# A nanobody against the C-terminal helices of a Shewanella transcriptional regulator: residue-level notes on the interface

## The surface under the binder

The binder covers a patch near the C-terminal end of its target, an FMN-binding negative transcriptional regulator from Shewanella. Two helical stretches form most of this patch. The first runs through Q175, F178, D179, S182 and S183, and the second through Q190, A193, A194 and L197. The short S184–S185 loop follows the first helix, and a tail containing D200, T203, G204 and R205 follows the second. The surface is therefore mixed: greasy at F178, A193, A194 and L197, acidic at D179 and D200, basic at R205, and polar at the serines and glutamines.

Target sequence: MYIPLAMAMTDESQVFDFIERYPFGLLISNGEQLVPQASHLPFLLDREARAVHCHLARANDHWRLLDGQQVRLVFSGPHAYISPLWYRNQPSVPTWNYSAVHVLGRARCLPATESIPLLMRMCDRFDPELTGRTEVLAPEYVERLSKAIVAVTIEIASLEAKVKYGQHKKTADQQGVFDGLSSSSSAEAQGLAADMLRLDIGTGRD

The binder is a nanobody, a single antibody domain that reaches its target mainly through three loops, CDR1, CDR2 and CDR3. Residues in both chains are numbered sequentially as shown, not by an antibody scheme.

Starting binder sequence: DVQLQESGGGLVQAGGSLRLSCAASGSISDRGLYGWWRQAPGKEREFVARILRGGRILLADSVKGRFTISIDSAENTLALQMNRLKPEDTAVYYCFALADRAYWGQGTQVTVSS

Computed backbone of the complex, before any changes:
């Protein structure tokens, strides 16, 4: 990923927080005939193991050559179009601001005996009220589901993290951009403005 | 999570004044912002005003000089003072907070009769 120095997020704890905040990502691996394989999946970060867990439907052929491969995971944060009409300093050009994390690592397909524990950890992460509701998530249904999936672990080798929120612009331009985003009815613009506030990046505060 | 509850809407004659209030529940971070949006019948929701916790204000051009936004941090409440009201100001007014995401109130009706 192209990451200018001013846009790099280098604190591993913050990168891990990003993955947990935006856990629906993209698994990319080498494919046949120079065409990458890609699957959109929810991921569970395991900080102690320095790994990211997911599962694929067994009918999704992506898993068949995945074991032992080097893979790339992509986690996408907020993004929005940035109008040059919002800048105080003109002329200027349009751009898109965004944040993203890439994980490079080795994939390992887990044995079937590890599938139910992983499914339950993922349920607990994303819907903790569901855990223990056996009238809804019946144990025999969970057992059938576990046979229809392939659990996968990606051992983290390296992290690449970018936050492009306009921090490289002058303060007045940052204020104009933040005013434009926070007064827009676009959900994308509001989502980016919210993250700029949370991180205190690109808001034009002195 | 933030929950927002508006009050102070009603019927007023053109040239009159209203004060809207919004009670916020839950904590909003020091980096959050509060504001007001409105939606007239058959139109899209439009920005009216916002205030940062540090006091920096933005007003829509259509309300500049007529509306004032304020926040009472001790009471965790937001106010919109609306003066010199026009029939064009008739809309449902929504309290808004932007923190980790956008939070919206249920809305309060403001009707300005000519």
């Amino acid at each position: 990923m192209y990451i200018p120095l001013a846009m790099a997020m280098t604190d591993e704890s913050q990168v891990f927080d990003f993955i947990e905040r935006y856990p629906f990502g993209l698994l990319i691996s080498n494919g046949e005939q120079l065409v990458p394989q890609a699957s959109h999946l929810p991921f569970l970060l395991d900080r102690e193991a320095r790994a990211v867990h997911c599962h694929l439907a067994r009918a999704n052929d992506h898993w068949r050559l995945l074991d032992g491969q080097q893979v790339r995971l992509v986690f996408s944060g907020p993004h929005a179009y940035i109008s040059p009409l919002w800048y105080r300093n003109q002329p200027s050009v349009p751009t898109w601001n965004y944040s993203a994390v890439h994980v490079l690592g080795r994939a390992r397909c887990l044995p079937a005996t590890e599938s139910i524990p992983l499914l339950m950890r993922m349920c607990d992460r994303f819907d903790p009220e569901l855990t223990g509701r056996t009238e809804v998530l019946a144990p025999e249904y969970v057992e059938r589901l576990s046979k229809a999936i392939v659990a996968v672990t990606i051992e983290i080798a390296s992290l690449e993290a970018k936050v492009k929120y306009g921090q490289h612009k002058k303060t007045a331009d940052q204020q104009g951009v933040f005013d434009g985003l926070s007064s827009s009815s676009s959900a994308e613009a509001q989502g980016l403005a919210a993250d700029m506030l949370r991180l205190d990046i690109g808001t034009g505060r002195d | 999570d933030v929950q927002l509850q508006e009050s102070g809407g009603g019927l007023v004659q053109a040239g009159g004044s209203l004060r809207l209030s919004c009670a916020a529940s839950g904590s909003i971070s020091d980096r959050g912002l509060y504001g007001w949006w409105r939606q007239a019948p058959g139109k899209e929701r439009e920005f009216v005003a916002r205030i940062l916790r540090g006091g920096r204000i933005l007003l829509a051009d259509s309300v500049k000089g007529r509306f004032t936004i304020s926040i009472d941090s001790a009471e965790n409440t937001l106010a919109l003072q609306m003066n010199r009201l026009k029939p064009e100001d008739t809309a449902v007014y929504y309290c808004f907070a932007l923190a980790d995401r956008a939070y919206w109130g249920q809305g309060t009706q403001v009707t300005v009769s000519s």

Every structure and every outcome below was computed, by predicting the complex and judging its interface; nothing was measured, and whether any of these designs really binds is unknown.

In the starting model, L33 (CDR1) lay against F178 and L197 of the target, and L98 (CDR3) against Q190, A193, A194 and L197. R50 and R56 (both CDR2) formed salt bridges with D179, while L58 (CDR2) packed beside it. The framework residues W37 and F47 rested on the serines around S183.

## CDR2 and the tip of CDR3

The first round combined L52F in CDR2 with A102S in CDR3. The predicted effect on binding, relative to the starting design, was favorable, and the pair was carried forward. L52 had made only marginal contact with the target's F178, whereas F52 packed on both F178 and L197. The larger aromatic ring probably filled this greasy area better. Residue 102 grazed Q190 before and after. R53 also gained a salt bridge with D200, and R56 a hydrogen bond to the backbone of T203. The mutations were not separated, so the gain belongs to the pair.

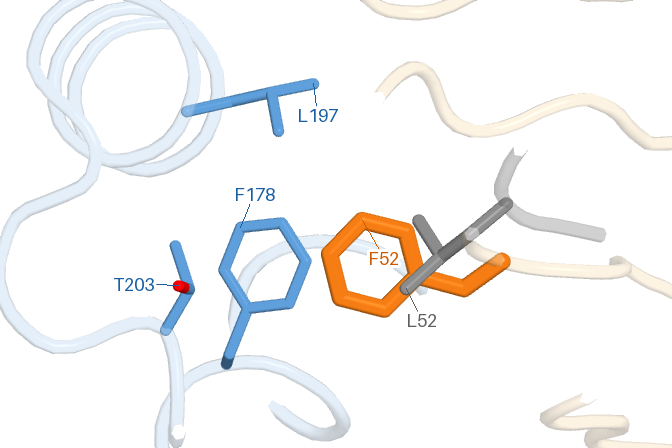
Close-up of L52F, with the old side chain in gray, the new one in orange and the target's F178, L197 and T203 in blue. Each close-up shows one of several predicted models, with close polar atoms joined by dashes; some don't hold up in repeat predictions, and the text doesn't count them.

The next round joined R56N in CDR2 with R101I in CDR3. Judged against the best design so far, R56N/R101I conferred diminished predicted binding and was set aside. R56 had paired with D179, packed on Q175 and bonded to the backbone of Q175 and T203. N56 kept no lasting contact. Asparagine is shorter and uncharged, so the loss of the charge pair with D179 likely contributed. I101 only brushed A194, as R101 had, and its share of the result remains unknown.

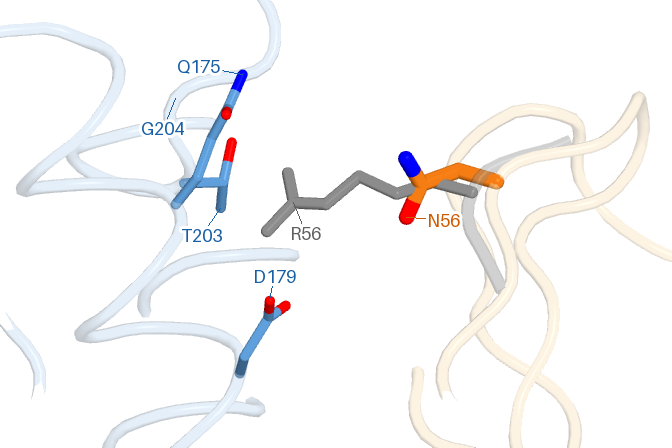
Close-up of R56N, showing the target's Q175, D179, T203 and G204.

The following round made two more CDR2 changes, R50S and G55N. With R50S/G55N in place, predicted binding rose, and the design became the new best. This happened even though R50 gave up a salt bridge with D179 and a hydrogen bond to S182, and S50 made no lasting contact in return. One possible reading is that R50 was dispensable because R56 still supplied a positive charge to D179. N55, like G55, did not engage the target. Elsewhere, F52 and R53 now packed on R205, and L98 reached F178. Which mutation helped cannot be told.

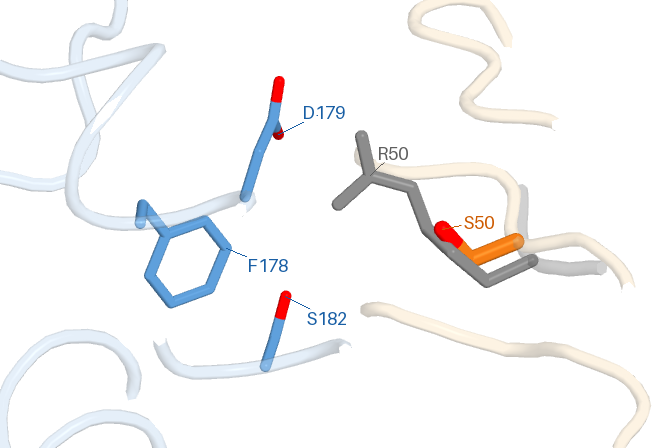
Close-up of R50S, showing the target's F178, D179 and S182.

R101P, in CDR3, was then tested alone. Regarding the target, the R101P variant was predicted to be a better binder than the best design so far, and it was kept. R101 had only skimmed A194, and P101 did not touch the target steadily at all. R56 regained its bond to the backbone of T203, but F52 lost its packing on R205 and S102 a hydrogen bond to Q190. These mixed changes do not explain the gain. Proline's rigidity may have suited the loop, though the contacts cannot show this.

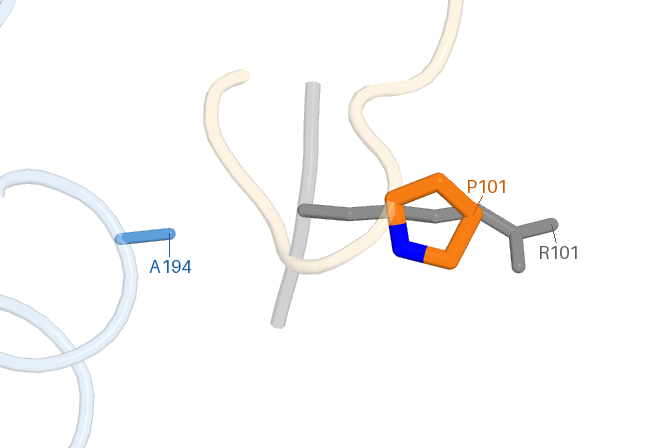
Close-up of R101P, showing the target's A194.

Two arginines were next replaced by tyrosine, R31Y in CDR1 and R56Y in CDR2. The predicted effect on binding, relative to the best design so far, was unfavorable, and neither mutation was retained. R31 had sat near the like-charged R205, and Y31 instead lightly touched L197. R56 lost its salt bridge with D179, its packing on Q175 and its bond to the T203 backbone, while Y56 packed on R205. The neutral tyrosine could not replace the charge facing D179, a likely part of the cost. The two changes were not tested apart.

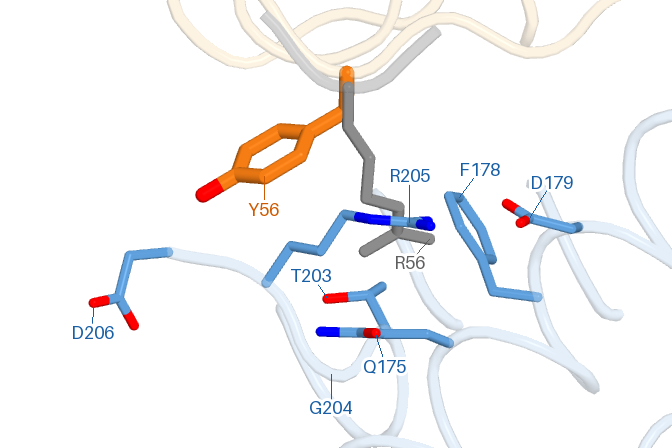
Close-up of R56Y, showing the target's Q175, F178, D179, T203, G204, R205 and D206.

## CDR1 and CDR2 over F178 and D179

F52I and L58F, both in CDR2, came together in the next round. Judged against the best design so far, F52I/L58F conferred diminished predicted binding, and that design stayed in place. F52 had packed on F178, L197 and T203, whereas I52 kept only F178. F58 held on to D179 and added S183. The smaller isoleucine probably left part of the greasy surface uncovered, although the effect of L58F was not isolated. R56 also lost its bond to the T203 backbone.

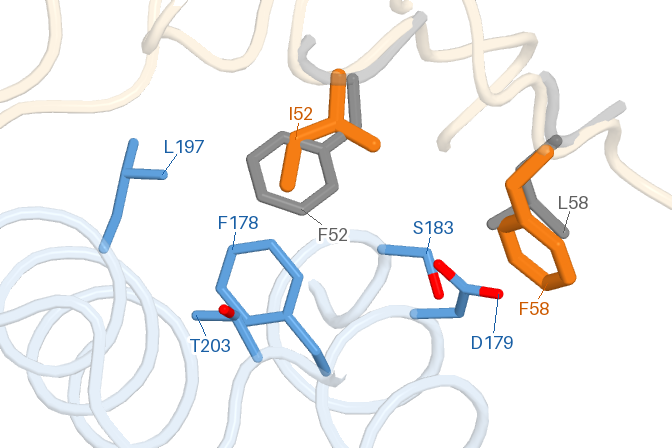
Close-up of F52I and L58F, showing the target's F178, D179, S183, L197 and T203.

L33I changed a single CDR1 residue facing F178. With L33I in place, predicted binding fell sharply, so L33 was retained. I33 still packed on F178, but L98 no longer did. Leucine and isoleucine are equally greasy and differ in branching, so shape may matter here; the contacts explain only part of so large a drop.

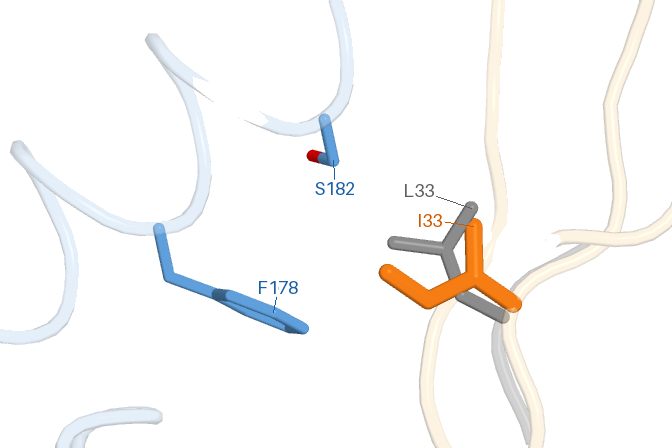
Close-up of L33I, showing the target's F178 and S182.

L33F was then paired with F52V in CDR2. Regarding the target, the L33F/F52V variant was predicted to be a far worse binder than the best design so far, and it was dropped. F33 packed on F178 and also reached S182. V52, however, only grazed F178 and L197 and lost T203, and the bond from R56 to the T203 backbone disappeared. Valine's small side chain probably covered too little at position 52, but the pair does not show how much each mutation cost.

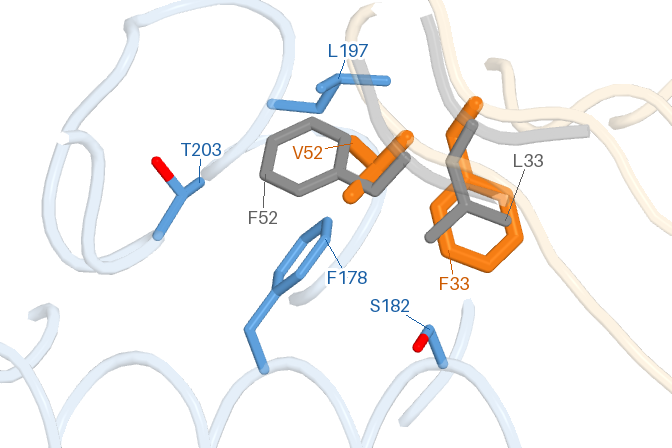
Close-up of L33F and F52V, showing the target's F178, S182, L197 and T203.

## CDR2 and CDR3 across the two helices

L58D in CDR2 was combined with L98F in CDR3. The predicted effect on binding, relative to the best design so far, was strongly unfavorable, and the earlier residues stayed. L58 had packed on D179, and L98 on F178, A193, A194 and L197. The placement of the variant was too uncertain for its new contacts to be read. An aspartate at 58 would bring negative charge toward D179, a plausible source of repulsion, but the roles of the two mutations could not be separated.

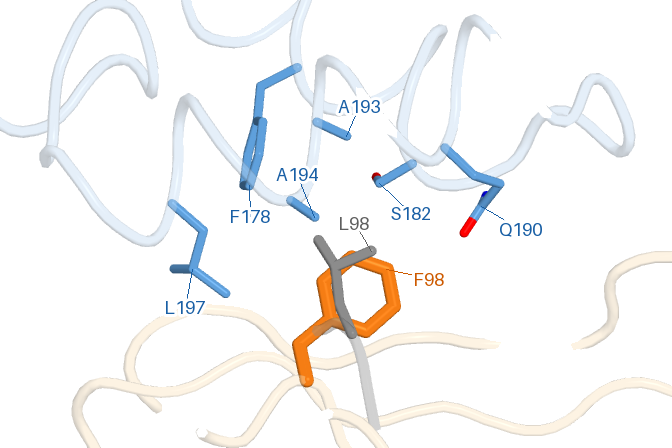
Close-up of L98F laid onto the earlier design's pose, showing the target's F178, S182, Q190, A193, A194 and L197.

R53I and L58G, both in CDR2, followed. Judged against the best design so far, R53I/L58G conferred greatly diminished predicted binding and was not adopted. R53 had formed a salt bridge with D200 and packed on R205, despite the like charge there. I53 kept only a hydrogen bond from its own backbone to R205. G58, having no side chain, lost the packing on D179. Losing the charge pair with D200 probably hurt, but the loss at 58 may have hurt as well.

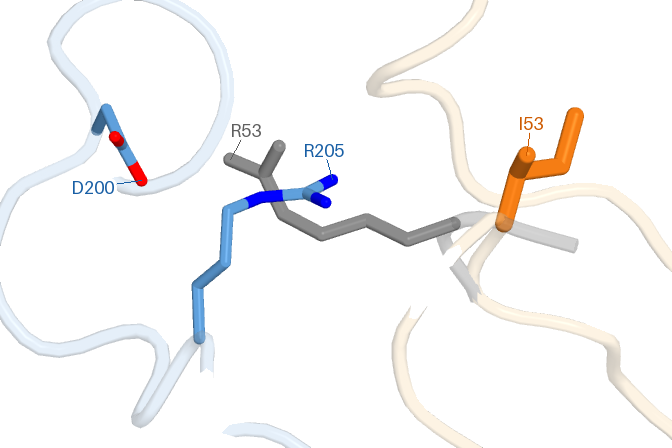
Close-up of R53I, showing the target's D200 and R205.

L98F was next tested on its own. With L98F in place, predicted binding fell sharply, and L98 was kept. F98 still packed on A193 and A194 and added S182 and Q190, but it lost F178 and L197. The bulkier ring apparently fitted less well among the greasy residues that leucine had joined. New contacts elsewhere, from R56 to the G204 backbone and from D100 to A194, did not make up for it.

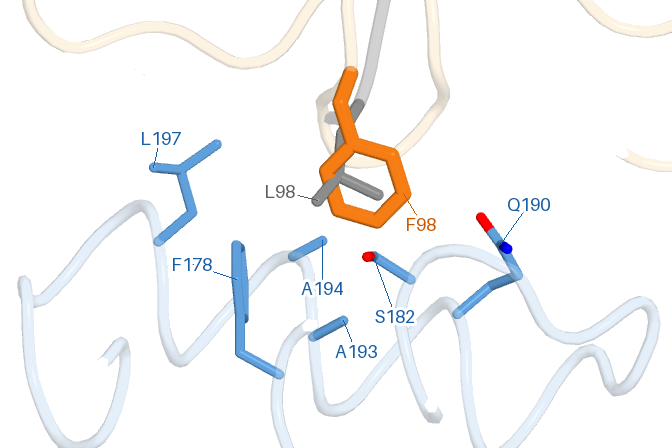
Close-up of L98F, showing the target's F178, S182, Q190, A193, A194 and L197.

L98Y placed a polar aromatic residue at the same CDR3 position. Regarding the target, the L98Y variant was predicted to be a far worse binder than the best design so far, and the leucine remained. Y98 bonded to Q190 and to the backbone of S182, and packed on both residues. In exchange it gave up F178, A193, A194 and L197. Polar contacts probably could not repay the lost greasy packing, even with a new salt bridge between the binder's D100 and the target's R21.

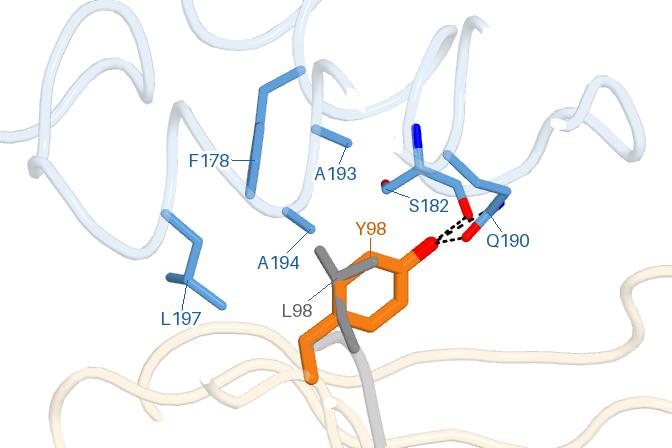
Close-up of L98Y, showing the target's F178, S182, Q190, A193, A194 and L197.

## CDR1 and the flanks of CDR3

L33P returned to the CDR1 position over F178. The predicted effect on binding, relative to the best design so far, was strongly unfavorable, and L33 stayed. P33 packed on F178 and even gained L197, while R56 lost its bond to the T203 backbone. Direct contacts at 33 therefore do not account for the drop. Proline restricts the backbone and may have disturbed the loop.

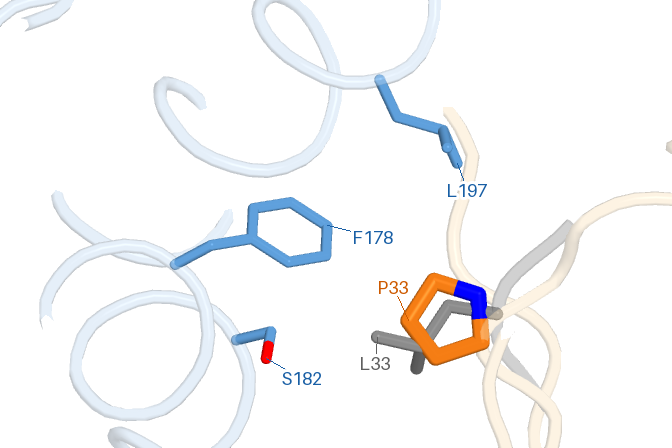
Close-up of L33P, showing the target's F178, S182 and L197.

A99L enlarged a CDR3 side chain next to L98. Judged against the best design so far, A99L conferred diminished predicted binding, and A99 was kept. Both residues barely met A194, so the extra bulk brought no real new contact. The neighboring D100 now lay near the target's D195, and repulsion between these like charges may have contributed.

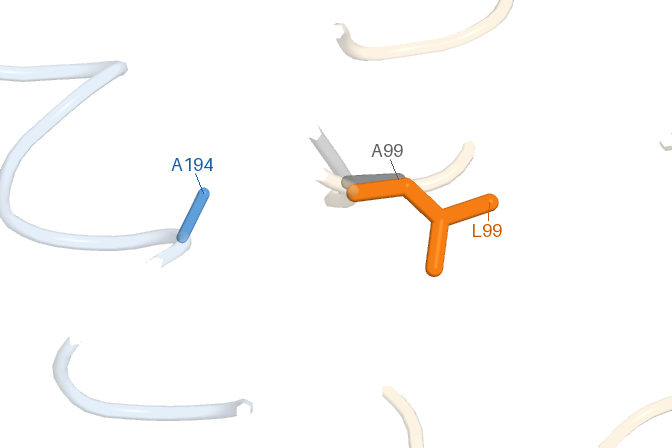
Close-up of A99L, showing the target's A194.

L33Q in CDR1 was paired with F52M in CDR2. With L33Q/F52M in place, predicted binding fell, and neither mutation was carried forward. Q33 still packed on F178 and gained a hydrogen bond to S182. M52 kept F178 and T203 but lost L197. Placing a polar glutamine against greasy F178 may have been unfavorable, although the change at 52 could also have contributed.

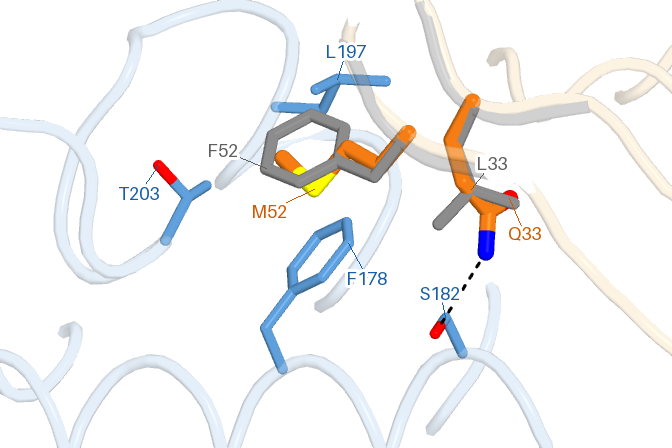
Close-up of L33Q and F52M, showing the target's F178, S182, L197 and T203.

P101Y revisited the CDR3 tip. Regarding the target, the P101Y variant was predicted to be a worse binder than the best design so far, and P101 was retained. Y101 lightly touched A194, which P101 had not, while F96 and S102 gained contacts with Q190. More contact thus came with a poorer prediction, and the contacts give no explanation.

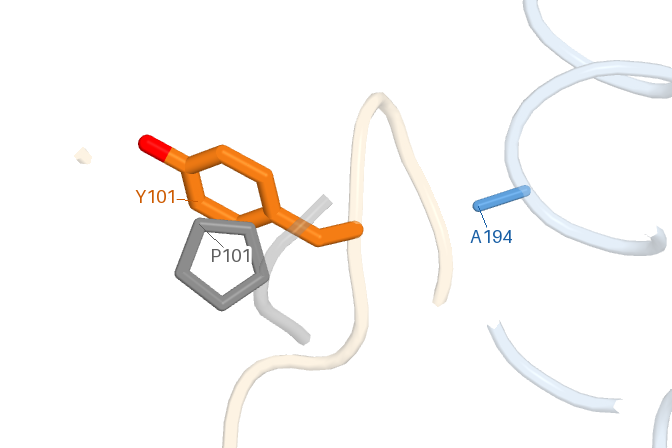
Close-up of P101Y, showing the target's A194.

L33F was also combined with F96R in CDR3. The predicted effect on binding, relative to the best design so far, was strongly unfavorable, and both original residues stayed. F33 packed on F178 and S182, where L33 had packed on F178 alone. F96 had only brushed Q190, and R96 formed a hydrogen bond with it. These local gains do not explain the large loss, and the pair does not show which mutation was responsible.

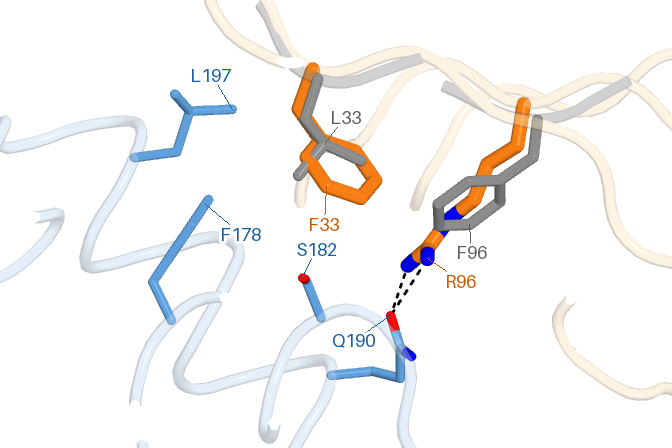
Close-up of L33F and F96R, showing the target's F178, S182, Q190 and L197.

## The resulting design and what the target wants

The overall best design was the one carrying L52F/A102S, R50S/G55N and R101P. Its predicted binding was far better than that of the starting design, and its modelled interface was confident.

Final binder sequence: DVQLQESGGGLVQAGGSLRLSCAASGSISDRGLYGWWRQAPGKEREFVASIFRGNRILLADSVKGRFTISIDSAENTLALQMNRLKPEDTAVYYCFALADPSYWGQGTQVTVSS

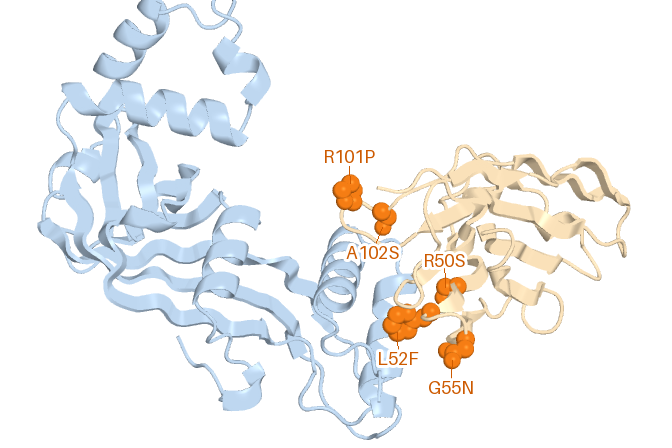
The whole final complex, with the target in pale blue, the binder in pale orange and the side chains that differ from the start as orange spheres.

The predictions favor a compact, greasy center flanked by well-placed positive charges. L98 is the clearest case: it joins F178 to A193, A194 and L197, and phenylalanine or tyrosine alone cost a great deal. L33, over F178, also looks demanding. Isoleucine and proline were each far worse alone, and phenylalanine and glutamine did poorly in combinations. Keeping contact with F178 is evidently not enough.

At position 52, the predictions favor a large aromatic side chain spanning F178, L197 and T203. Isoleucine, valine and methionine all accompanied losses, though always with a second mutation. Position 58 seems to suit leucine beside D179; phenylalanine, aspartate and glycine all came with declines, again only in pairs.

The acidic residues favor arginines: R56 for D179 and R53 for D200. Their replacements lost these salt bridges and the designs fared worse, but none was tested alone. Not every arginine is needed, since R50 was replaced in a design that improved. W37 and F47 cover the serines around S183 and were never varied, so their importance is untested.

At the CDR3 tip, the predictions favor proline at 101 over arginine or tyrosine, and alanine at 99 over leucine. Contact alone is a poor guide there. The changes to avoid are bulk or polarity at 98, substitutions at 33 that merely preserve contact with F178, and the loss of positive charge facing D179 or D200.